Target, the HTH-type transcriptional repressor FabR from Shigella sonnei: MGIRAQQKEKTRRSLVEAAFSQLSAERSFASLSLREVAREAGIAPTSFYRHFRDVDELGLTMVDESGLMLRQLMRQARQRIAKGGSVIRTSVSTFMEFIGNNPNAFRLLLRERSGTSAAFRAAVAREIQHFIAELADYLELENHMPRAFTEAQAEAMVTIVFSAGAEALDVGVEQRRQLEERLVLQLRMISKGAYYWYRREQEKTAIIPGNVKDE

Starting minibinder: NEEAFFFLLFALFFGRLALLFELHQRRRNGNDVDDEEEEERVAEAAARRIYKILDVDEDGVTEEEFVRLFLRF

Predicted structure:
């Protein structure tokens, strides 16, 4: 890699970092300006176009960078589970570490608030519902529970994860660790609560005892 | 296995959000995709990109299997 290529890559990285640094609860990606991003990165606005065709390419690059960070965390998570780690604890730890290291990626993809369209927010909500449905399908198959229980379980679990993720944006490392412990406990309580409730319904009909698949 | 399912689900979800972001940006800039065939091509390209970025092959899923799941998600 030549010196010119190395310098271009460093400038692209500075532009991405500048864009991330300007995202906040009050400033969505939709309200960013090339002039402000270039200023933060220390380059002239016209020099932006040597690195990105437009703000859309910058945004897609920001999403890709968030994905690469998630990849690293998922590799670590696979290792922990292979060594006997809990799926619930490992998933929560991975999520909290992603949020803690990439708070603006969470804002970019999930919490576009001021200045974004209602249509985009509705689309994100629909994807969250798809996630809930897939988790409910999995739970139904693995735990042999009717859809009414697994859908309620999945919705409760996903809801508290997103709530904890939002809270994690505004706290430090120790507070994030405390949120993590609380979330793990809550997810385990929901899982066992759904199982216990289902078993009580089975006992009303003198049904054979079910299996507990929570680990 | 259980862990492979959860990693696959996370990859699908992240990829769907990334696709939504791309389609939203196109709409904002007057490059709206209003052809169903073109929208599917954009979604397929996004799925293949996410498959590579997130190392989905490490979870025992082929690229074509991932694309199929992604388009139905």
């Amino acid at each position: 890699m030549g010196i010119r290529a190395q310098q271009k890559e460093k400038t692209r990285r500075s532009l991405v970092e500048a864009a991330f640094s300007q995202l906040s609860a009050e400033r969505s990606f939709a309200s960013l300006s090339l002039r402000e991003v270039a200023r933060e990165a220390g380059i002239a606005p016209t020099s932006f176009y040597r690195h990105f065709r437009d703000v859309d390419e910058l945004g897609l690059t920001m999403v890709d960078e968030s994905g690469l960070m998630l990849r690293q965390l998922m590799r670590q998570a696979r290792q922990r589970i292979a060594k006997g780690g809990s799926v619930i604890r490992t998933s929560v730890s991975t999520f909290m570490e992603f949020i803690g290291n990439n708070p603006n990626a969470f804002r970019l993809l999930l919490r576009e608030r001021s200045g974004t369209s209602a249509a985009f927010r509705a689309a994100v909500a629909r994807e969250i519902q798809h996630f809930i449905a897939e988790l409910a399908d999995y739970l139904e198959l693995e735990n042999h529970m009717p859809r009414a229980f697994t859908e309620a379980q999945a919705e409760a679990m996903v809801t508290i994860v997103f709530s904890a993720g939002a809270e994690a944006l505004d706290v430090g490392v120790e507070q994030r660790r405390q949120l993590e412990e609380r979330l793990v406990l809550q997810l385990r309580m929901i899982s066992k609560g759904a199982y216990y409730w289902y078993r009580r319904e089975q006992e009303k009909t003198a049904i054979i005892p079910g299996n507990v698949k929570d680990e | 296995n259980e862990e492979a399912f959860f990693f696959l689900l996370f990859a699908l979800f992240f990829g769907r959000l990334a696709l939504l972001f791309e389609l939203h940006q196109r709409r904002r800039n007057g490059n709206d995709v209003d052809d169903e065939e073109e929208e599917e091509r954009v979604a397929e390209a996004a799925a293949r990109r996410i498959y590579k970025i997130l190392d989905v092959d490490e979870d025992g899923v082929t690229e074509e299997e991932f694309v199929r799941l992604f388009l139905r998600f």

Nothing here has been assayed; all structures and effects on binding are a model's predictions.

## Trial 1: F21I, E22Y

Problem: Consider F21I and E22Y in the binder's first helix. Do they raise, lower, or preserve predicted binding?

Solution: They lower it, so the starting design remains the template, the best design so far. Binder F21 rests against target F29, G59, V63 and L108, whereas I21 reaches only L109. Position 22 keeps target L60, making the lost ring the likelier cause.

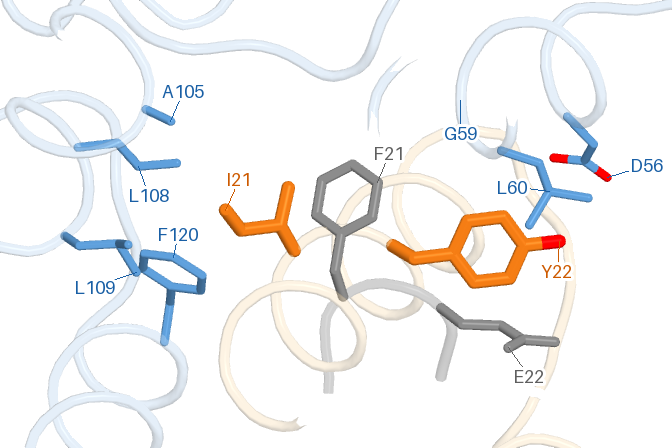
F21I and E22Y near target L60, L108 and L109, with old side chains gray, new ones orange and target residues blue. Dashes in these pictures mark polar contacts in a single prediction; the description keeps to bonds found in a majority of the models.

## Trial 2: L54V, F73H

Problem: Is the target predicted to be bound less tightly after L54V and F73H?

Solution: Yes, less tightly. In the binder's second helix, the shorter V54 trades target G67, L70 and R71 for M74. At the binder's tail, H73 keeps target H130 but loses E134. Either replacement could be responsible.

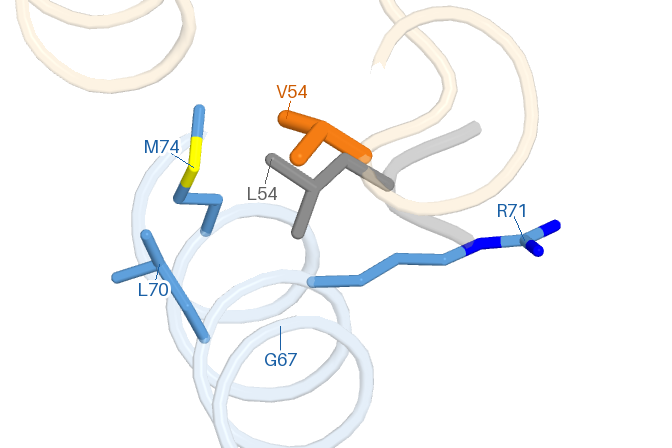
L54V beside target G67, L70, R71 and M74.

## Trial 3: F5A, R28N

Problem: Up, down, or flat: modelled binding after F5A and R28N?

Solution: Flat, and the template stays. In the first helix, binder A5 still meets target Y138, while N28 gives up the arginine's contact with target A30. Neither large side chain appears essential.

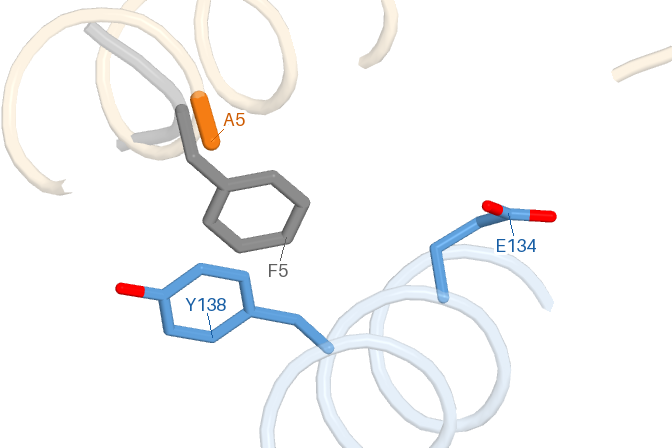
F5A beside target E134 and Y138.

## Trial 4: E3L, L54F

Problem: Does the variant with E3L and L54F lose predicted affinity?

Solution: No, it is preserved, and the template stands. Binder L3 touches target I81, as E3 does. Binder F54 retains target G67, L70 and R71 and adds M74, suggesting room for a larger hydrophobic group without evident benefit.

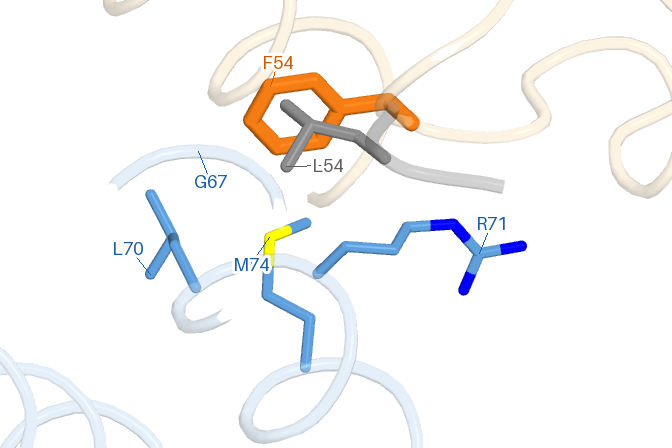
L54F beside target G67, L70, R71 and M74.

## Trial 5: F14I, F21W

Problem: Consider F14I with F21W. Does the pair raise, lower, or preserve computed binding?

Solution: It lowers it sharply. In the template's first helix, F14 lies against target S66, G67, L70 and L109, and F21 against the patch around target V63. The variant cannot be placed reliably. A branched residue at 14 or a wider ring at 21 may fit poorly, but their effects cannot be separated.

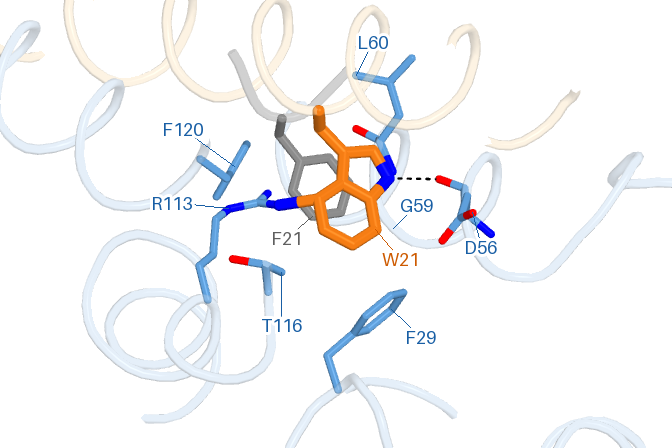
F21W near target F29, G59, L60 and F120.

## Trial 6: L17W, F73L

Problem: Will the target be bound less tightly in the model after L17W and F73L?

Solution: Yes, far less tightly. Binder L17, in the first helix, sits among target L109, L110 and V124, while binder F73 meets target H130 and E134. No dependable complex emerges for the variant. Tryptophan may overcrowd the leucine's site, though the tail replacement could contribute.

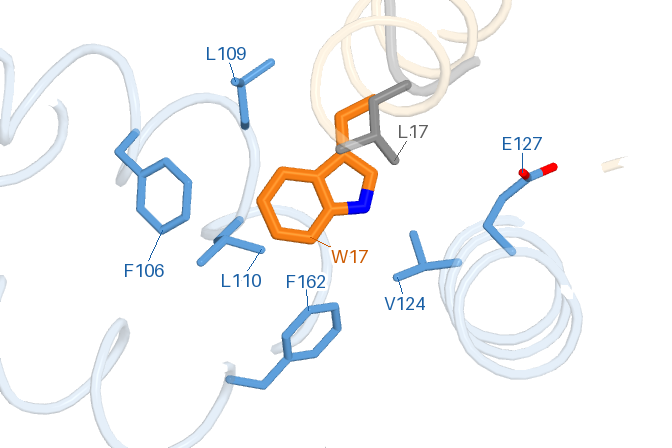
L17W among target L109, L110 and V124.

## Trial 7: D55G, D59S

Problem: Up, down, or flat: predicted binding after D55G and D59S in the binder's loop?

Solution: Up, slightly, and both replacements enter the template. Binder D55 forms salt bridges with target R71 and R75, and D59 with R78, whereas G55 and S59 only graze this patch. Binder E58 now pairs with target R71 and R75, so one well-placed acid may be enough.

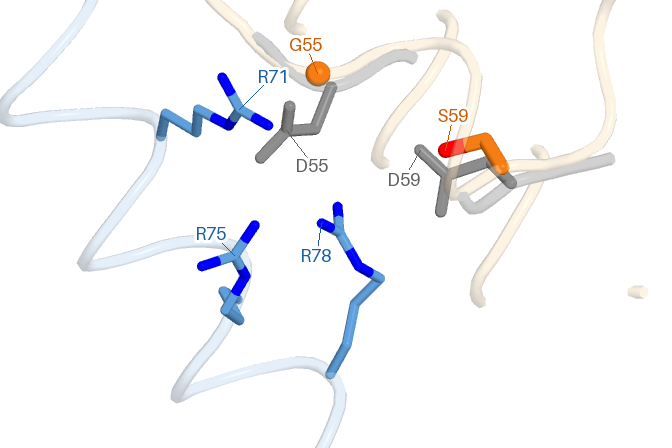
D55G and D59S near target R71, R75 and R78.

## Trial 8: F13A

Problem: Does the F13A variant lose modelled affinity?

Solution: Yes, it does. Midway along the first helix, binder F13 spans target L110, E127, I128, F131 and F162. Alanine retains only F131, probably leaving a largely hydrophobic pocket underfilled.

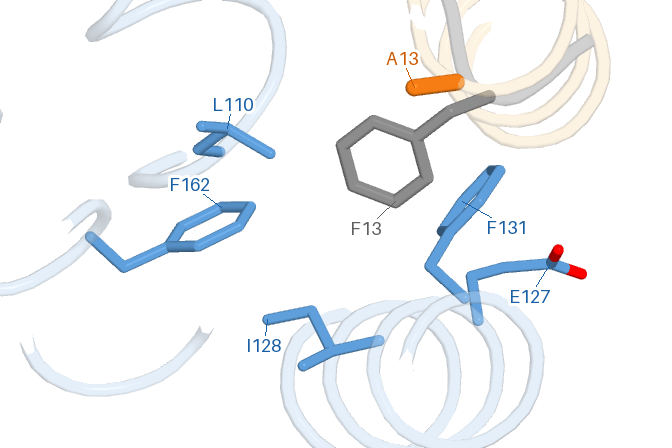
F13A among target L110, I128, F131 and F162.

## Trial 9: T62S

Problem: Consider T62S. Does it raise, lower, or preserve expected binding?

Solution: It preserves it, leaving the template unchanged. Neither residue at this binder loop position makes lasting contact with the target, which plausibly explains why removing a methyl group matters little.

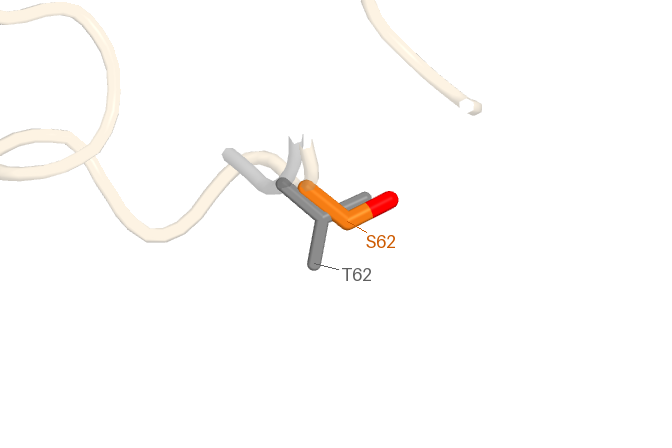
T62S, with no target residue near enough to show.

## Trial 10: I53H

Problem: Is the target predicted to be bound less tightly after I53H?

Solution: Yes, much less tightly. From the second helix, binder I53 nestles against target D64, G67 and L68. The variant's placement is too uncertain to assign contacts. A polar, flat ring probably suits this close approach to the target helix less well than an aliphatic side chain.

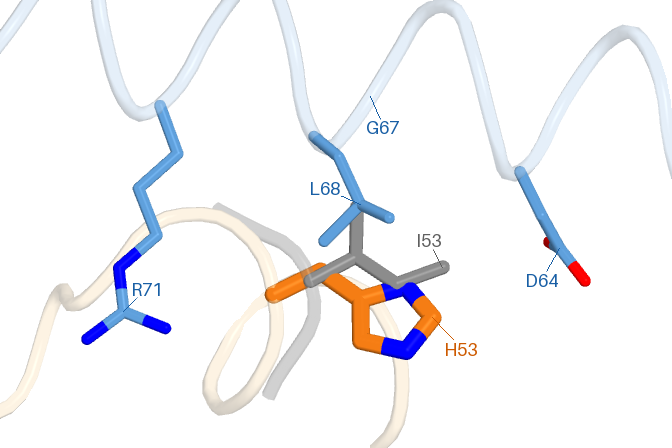
I53H beside target D64, G67, L68 and R71.

## Trial 11: E3A, H24D

Problem: Up, down, or flat: computed binding after E3A and H24D?

Solution: Up, and both join the template. Near opposite ends of the first helix, binder A3 keeps target I81 but drops R78, and binder D24 keeps target F120 but lacks histidine's hydrogen bond to S114. These contacts do not explain the gain, and neither replacement can be credited alone.

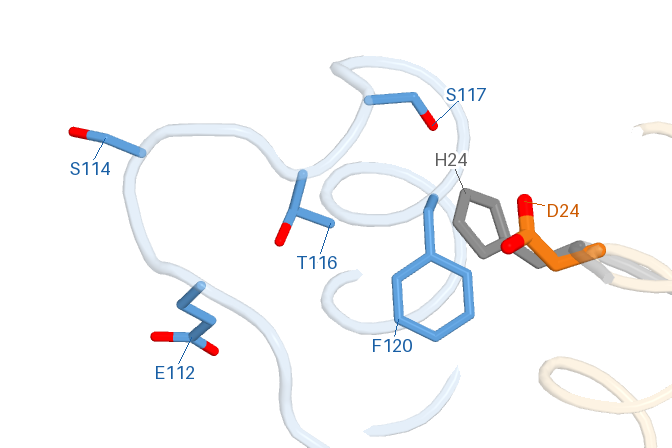
H24D near target S114, S117 and F120.

## Trial 12: F14Y

Problem: Does the F14Y variant lose predicted affinity?

Solution: No, it is preserved. Binder Y14 keeps the ring's contacts with target V63, S66, G67, L70 and L109, adding hydrogen bonds to the V63 and G67 backbone. These may only repay the cost of burying a hydroxyl. The template keeps F14.

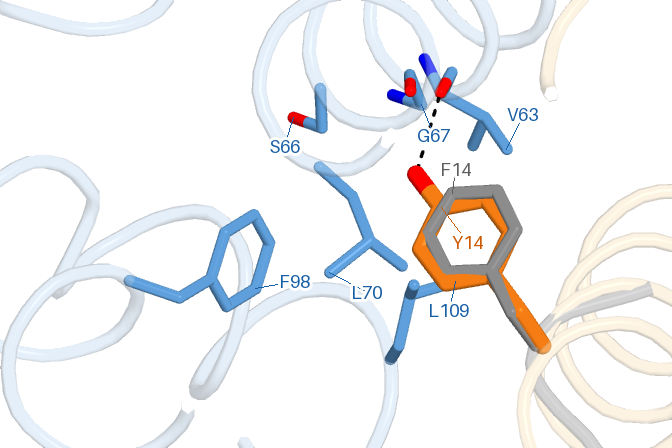
F14Y among target V63, G67, L70 and L109.

## Trial 13: Q25R

Problem: Consider Q25R, late in the first helix. Does it raise, lower, or preserve modelled binding?

Solution: It preserves it, and the template keeps Q25. Both residues touch target F29, and arginine adds a salt bridge to target D56. Competition from water may leave that pairing with little net value.

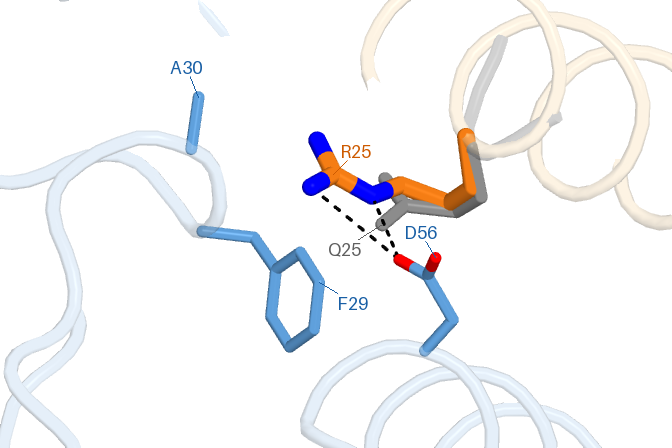
Q25R beside target F29, A30 and D56.

## Trial 14: F14W, I53Q

Problem: Will the target be bound less tightly in the model after F14W and I53Q?

Solution: Yes, less tightly. Binder W14 additionally reaches target F98 and A105, and binder Q53 hydrogen-bonds to the target D64 backbone while keeping G67 and L68. However, binder F21 loses target F29 and V63. Bulk at 14, polarity at 53, or both may disturb the fit.

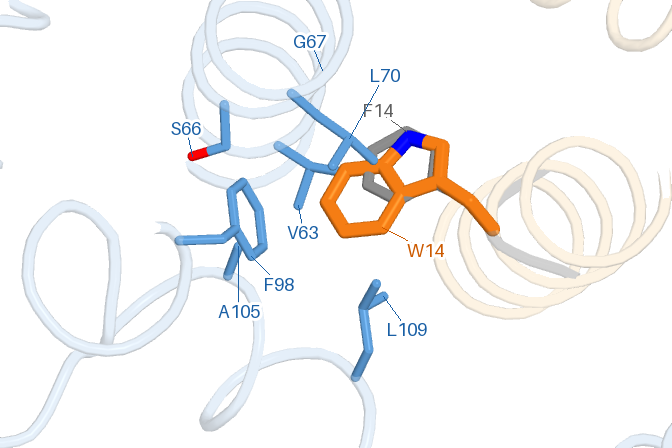
F14W among target L70, F98, A105 and L109.

## Trial 15: F10M, G55D

Problem: Up, down, or flat: expected binding after F10M and G55D?

Solution: Flat, so neither is kept. In the first helix, binder F10 only brushes target F131, and M10 touches F131 and M74 just as lightly. Restored binder D55 pairs with target R75 while binder E58 loses its bridge to target R71, perhaps an even exchange.

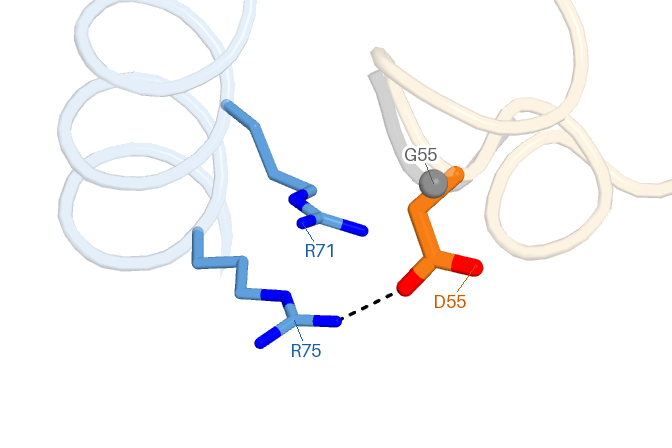
G55D near target R71 and R75.

## Trial 16: A3Y

Problem: Does the A3Y variant lose computed affinity?

Solution: No, it is preserved, and the template keeps A3. Alanine meets only target I81, while tyrosine also reaches M74, A77 and R78 and hydrogen-bonds to the M74 backbone. Binder F7 loses target A77, R78 and I81, so the two rings seem to compete for one surface.

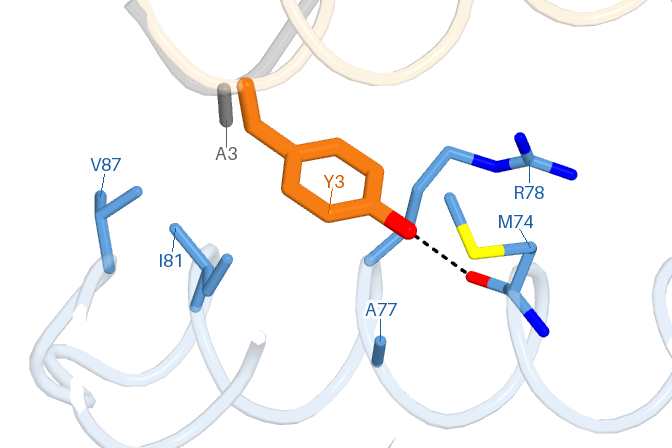
A3Y beside target M74, A77, R78 and I81.

## Trial 17: L20A

Problem: Consider L20A in the first helix. Does it raise, lower, or preserve predicted binding?

Solution: It raises it, and A20 enters the template. Binder L20 contacts target A123, V124 and E127. Alanine instead meets target F120, which binder F21 now reaches too. The smaller side chain may let the helix settle more snugly.

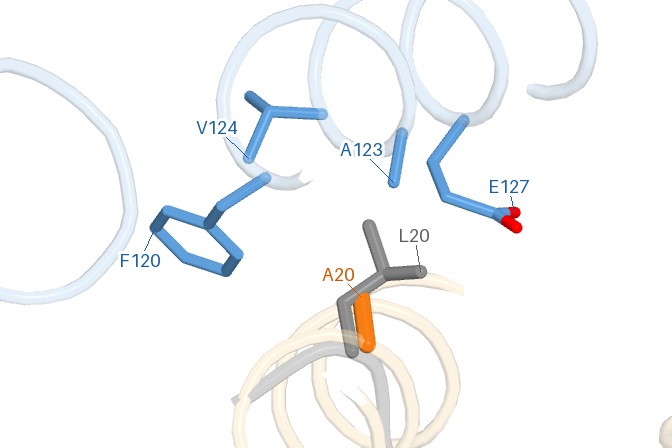
L20A near target F120, A123, V124 and E127.

## What FabR wants from a binder

The best design carries E3A, L20A, H24D, D55G and D59S, and is predicted to bind far better than the starting one: NEAAFFFLLFALFFGRLALAFELDQRRRNGNDVDDEEEEERVAEAAARRIYKILGVDESGVTEEEFVRLFLRF

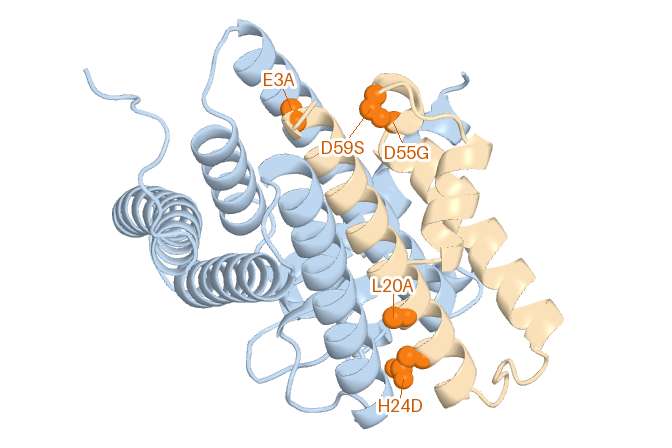
The final complex, with the target pale blue, the binder pale orange and side chains that differ from the start as orange spheres.

The predictions favor a hydrophobic face on the binder's first helix: an aromatic ring at 13 against target I128, F131 and F162, phenylalanine or tyrosine at 14 over target G67, leucine at 17 by target L110 and V124, and phenylalanine at 21 by target F29 and V63. On the second helix they favor isoleucine at 53 and leucine or phenylalanine at 54, and at the tail, phenylalanine at 73. The evidence is clearest for 13 and 53, where single replacements weaken predicted binding.

Around this core, the predictions favor alanine at binder position 20, A3 together with D24, and small residues at 55 and 59, with E58 facing target R71, R75 and R78. They argue against alanine at 13 and polar residues at 53 and, from paired replacements only, against tryptophan at 14, 17 or 21, isoleucine at 14 or 21, and valine at 54. Extra hydrogen bonds or salt bridges at 3, 14 and 25 bring no clear predicted gain.